User: The target is a bacterial HMA domain-containing protein: MTKVEVNYEFTAPFEEAWTGAIERLHGIYGMQLIQLAPGLDRLKVGFDASRLKITDVESQLRQAGLPLRRVD

The starting design is a 73-residue minibinder: SEEERILRLAIAYARHYINYVIRRLRRSRGESSAERRRTIRRAKRRMRRYFAEVAEEYGRTERFERVAEELLQ

How does it sit?

Model: All structures and binding changes here are computed predictions, not laboratory measurements. The binder's first helix lies along target F14, E16, T19, H26 and L33 to L36, with binder R8 forming a salt bridge to E16. Its second helix covers the target loop at P38 and G39.

User: What does L9→I + Y58→H do?

Model: This mutant is predicted to bind much more tightly and becomes the running best. Branched I9 keeps leucine's contacts with target F14, E16 and L40 and adds T19. The smaller H58 hydrogen-bonds to the backbone of target P38 instead of G39. Binder I6 also reaches target L40. Both helices may fit more snugly, but neither change can be credited alone.

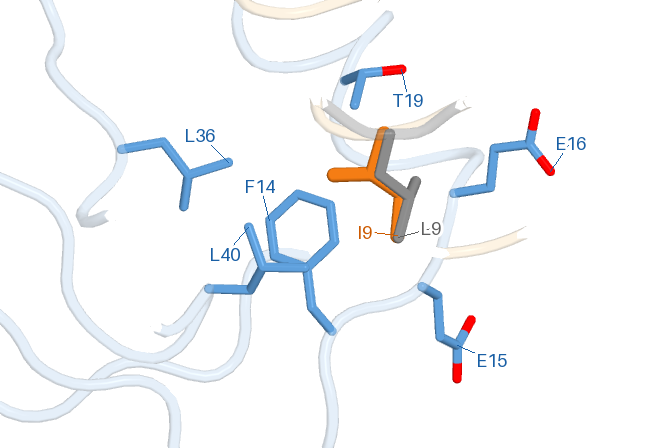
L9→I beside target F14, E16, T19 and L40, with the old side chain gray, the new one orange and target residues blue. Each close-up shows one of several predicted models, with close polar atoms joined by dashes; some don't hold up in repeat predictions, and the text doesn't count them.

User: With those carried forward, what about Y17→W?

Model: Predicted binding is weaker, so tyrosine stays. The larger ring keeps target L33 and adds Q35, so the contacts don't explain the loss.

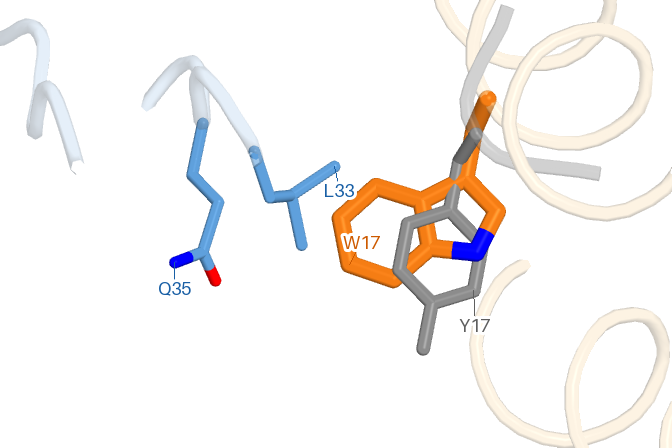
Y17→W near target L33 and Q35.

User: And I9→L + V54→M?

Model: The pair is predicted to bind much more weakly. L9 leaves target F14, E16 and L40 for I22, E23 and L36, and binder R8 loses its salt bridge, suggesting that the helix shifts. M54 meets target P38 as valine does. Either change could be responsible, and both are dropped.

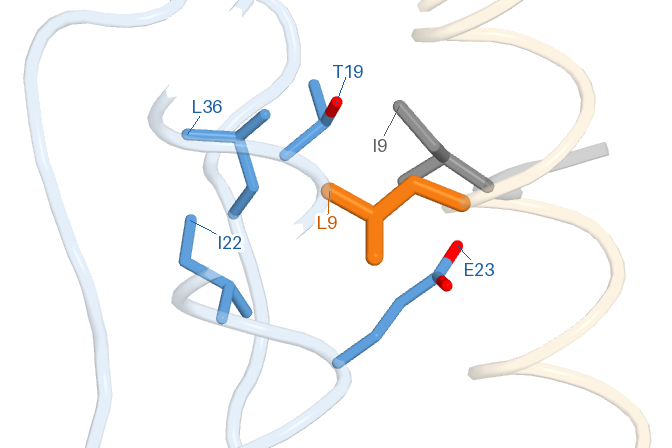
I9→L near target T19, I22, E23 and L36, with the old binder overlaid on the new pose.

User: How does R8→G + V54→Y fare?

Model: It is expected to bind far more weakly than the running best. Glycine cannot bridge to target E16 and tends to destabilize helices. Y54 only grazes target P38, and binder E57 loses that loop, perhaps because the ring crowds it.

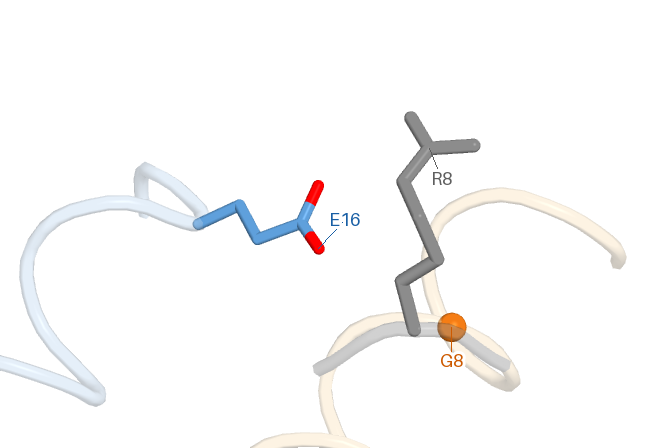
R8→G beside target E16.

User: What about Y50→L?

Model: Much weaker binding is predicted. Leucine still touches target P38 but cannot make tyrosine's hydrogen bond to the L36 backbone. Binder E57 and H58 also lose loop contacts, so the ring may help seat the second helix.

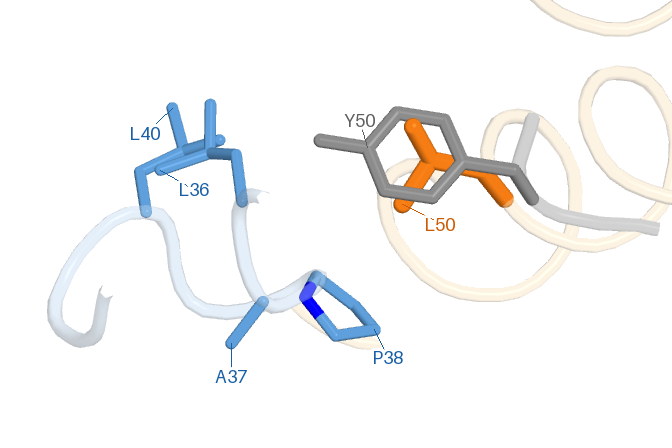
Y50→L near target L36, A37, P38 and L40.

User: And I6→A + E53→I?

Model: This mutant is predicted to bind far more weakly. Alanine hardly reaches target L40, which isoleucine covers. I53 retains target P38, but binder E57 and H58 lose G39. A looser hold on the loop is plausible, though the two effects can't be separated.

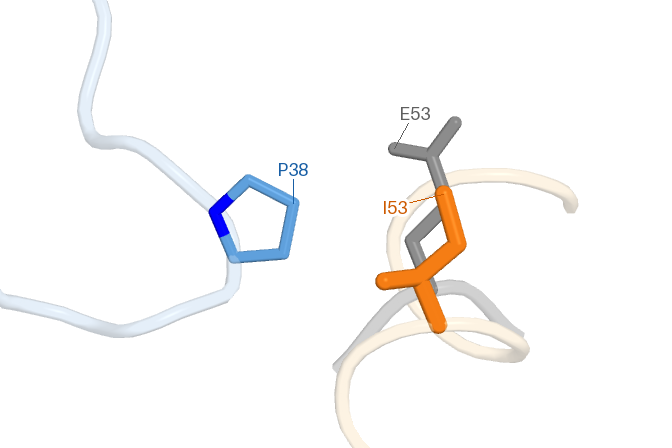
E53→I beside target P38.

User: What does A12→E + Y17→E do?

Model: Predicted binding is about the same, and neither is kept. E12 touches target T19 as alanine does. E17 gives up target L33 and only brushes H26 and I34, so that contact looks dispensable, unless the changes offset each other.

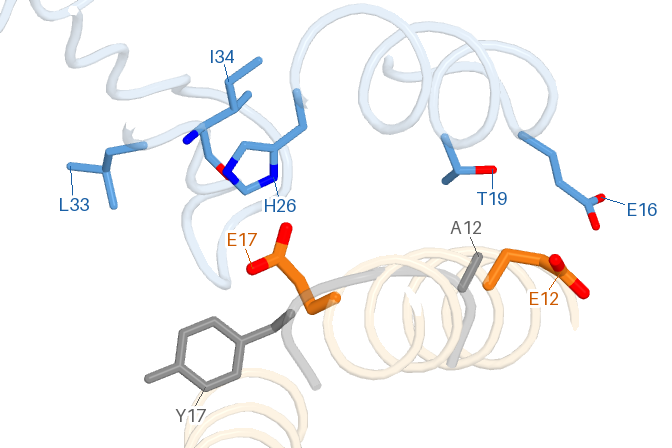
A12→E + Y17→E near target E16, T19, H26, L33 and I34.

User: What about reversing a charge with E57→R?

Model: It makes little difference to predicted binding, so glutamate stays. Arginine keeps target G39 and loses P38. Neither is charged, which may explain why either sign is tolerated.

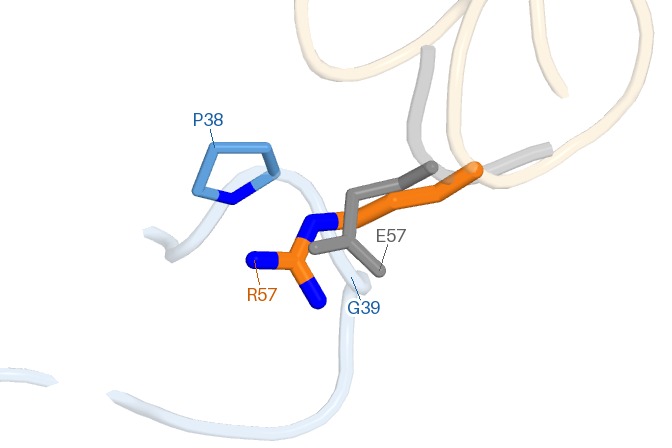
E57→R beside target P38 and G39.

User: And N19→R?

Model: This mutant is predicted to bind more tightly and becomes the running best. The contacts don't show why: both side chains only skim target E23, and binder R24 moves near the like-charged target K3. Longer-range attraction between arginine and acidic E23 is one possibility.

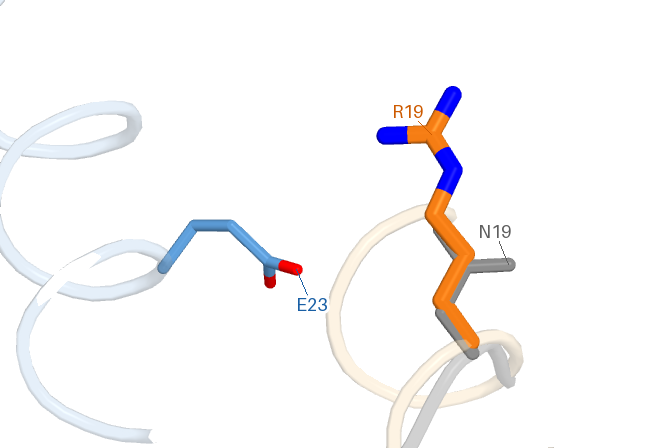
N19→R near target E23.

User: With R19 in place, how does I6→L + E57→T fare?

Model: Binding is predicted to stay much the same, and the running best stands. L6 draws back from target L40, and the short T57 from P38 and G39, suggesting that these contacts are secondary.

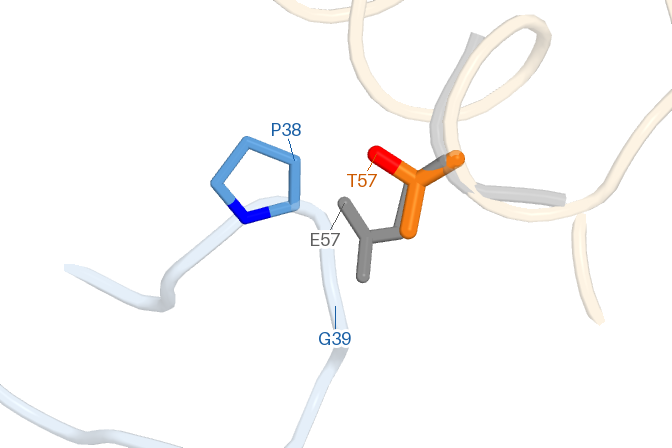
E57→T near target P38 and G39.

User: What about Y50→F?

Model: Predicted binding is essentially unchanged, so it isn't adopted. Phenylalanine loses the hydrogen bond to target L36 but rests against L36 and P38, while binder Y13 gains a bond to the target I34 backbone. Given leucine's result, the ring seems to matter more than the hydroxyl.

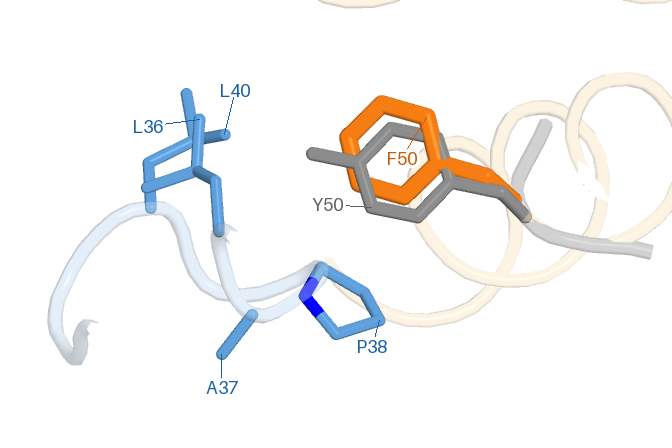
Y50→F near target L36, A37, P38 and L40.

User: And R8→V + V54→L?

Model: The pair is expected to bind about as tightly and isn't kept. V8 touches target E16 without a salt bridge, and L54 retains target P38. The bridge therefore seems optional, and its loss alone is unlikely to explain the R8→G + V54→Y result.

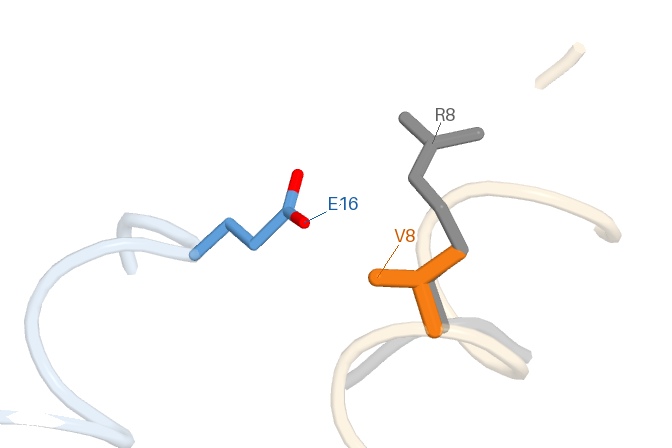
R8→V beside target E16.

User: What does V67→L do?

Model: It is predicted to bind more weakly. Neither side chain at this third-helix position makes steady contact with the target. The cause may lie in the binder's own packing, but the interface contacts don't reveal it.

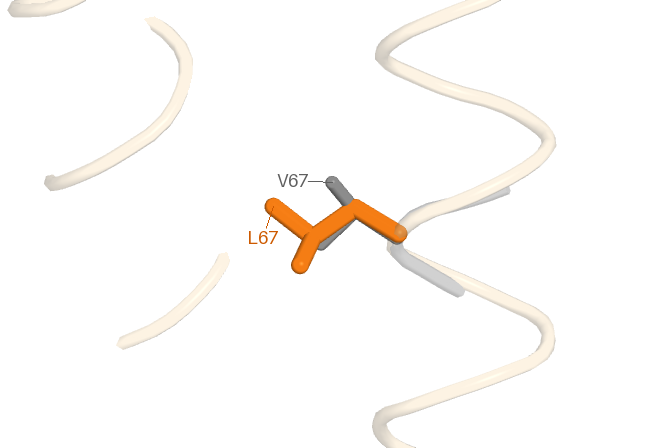
V67→L, with no target residue near enough to draw.

User: How about R5→Y + Y50→S?

Model: The prediction is far weaker binding, with no reliable placement on the target, so new contacts can't be read. In the running best, R5 hydrogen-bonds to the backbone of target F14, and Y50 to that of L36. Losing the ring at 50 could hurt, as it seems to with leucine, but R5→Y may contribute.

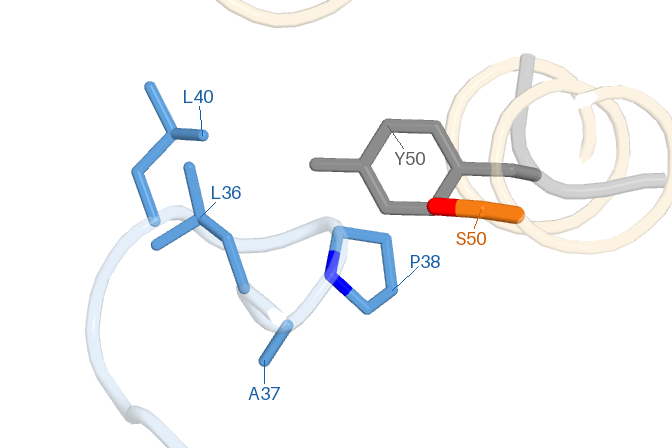
Y50→S with target L36, A37, P38 and L40.

User: And A12→S + Y50→F?

Model: This mutant is predicted to bind more tightly and becomes the running best. Serine keeps alanine's contact with target T19, adds a hydrogen bond to it and reaches E16. F50 lies against target L36, and binder Y13 again bonds to the I34 backbone. Since Y50→F alone is neutral, the gain probably comes from serine's small polar side chain, at least alongside F50.

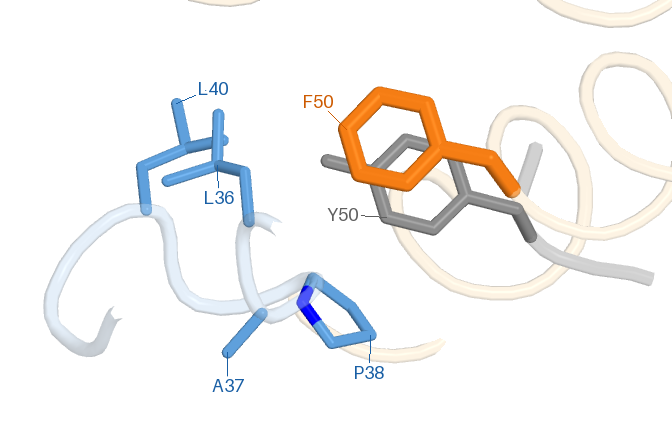
Y50→F beside target L36, A37, P38 and L40.

User: From there, what about I6→Q + R19→K?

Model: Predicted binding holds roughly steady, and neither is kept. Q6 still touches target L40. In the running best, R19 now forms a salt bridge with target E23. Lysine keeps the contact without the bridge, so a nearby positive charge may suffice.

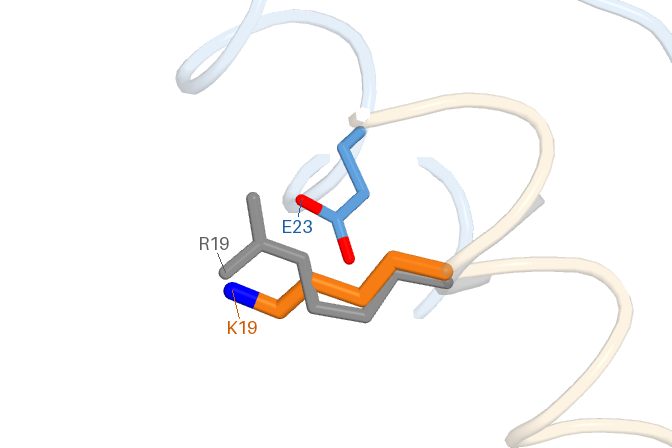
R19→K beside target E23.

User: And I6→V + Y17→L?

Model: Much weaker binding is predicted. V6 retains target L40, while position 17 moves from target H26 to L33. Binder S12 loses target E16 and binder H58 loses G39, hinting at a wider shift that can't be assigned to either change.

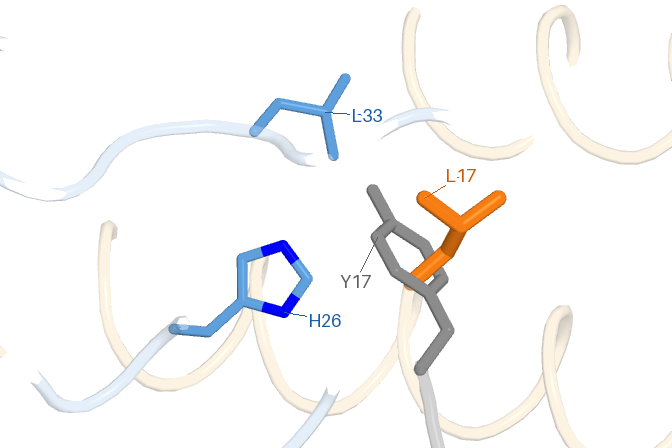
Y17→L near target H26 and L33.

User: Which design is best overall, and what does this target want?

Model: The best carries L9→I + A12→S + N19→R + Y50→F + Y58→H: SEEERILRIAISYARHYIRYVIRRLRRSRGESSAERRRTIRRAKRRMRRFFAEVAEEHGRTERFERVAEELLQ

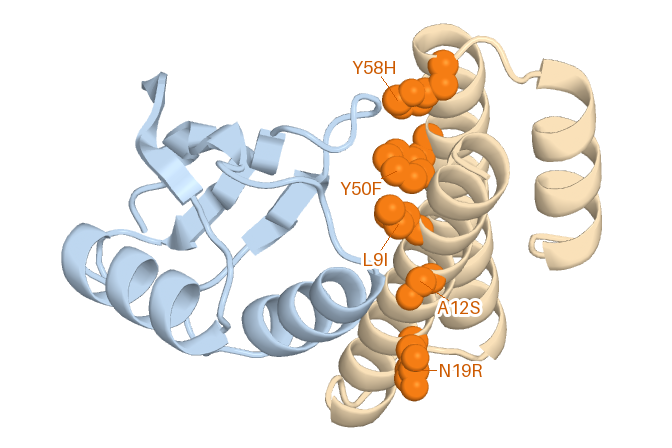
The final complex, with the target pale blue, the binder pale orange and side chains that differ from the start as orange spheres.

It is predicted to bind much more tightly than the start, with a confidently modelled interface.

On the first helix, the predictions favor isoleucine at 9 against target F14 and L40, a small hydrogen-bonding side chain at 12 for target T19, and positive charge at 19 near target E23. Binder R5 and Y13 bond to the target backbone and H16 to E23, though none is changed on its own. On the second helix, they favor an aromatic ring at 50 against target L36, with valine or leucine at 54 and histidine at 58 along the P38–G39 loop. Position 57 is permissive, and 6 and 8 tolerate some replacements.

The predictions argue against Y50→L, Y17→W and V67→L. Glycine at 8, alanine or valine at 6, leucine at 17, and methionine or tyrosine at 54 also merit caution, although they appear only in paired changes.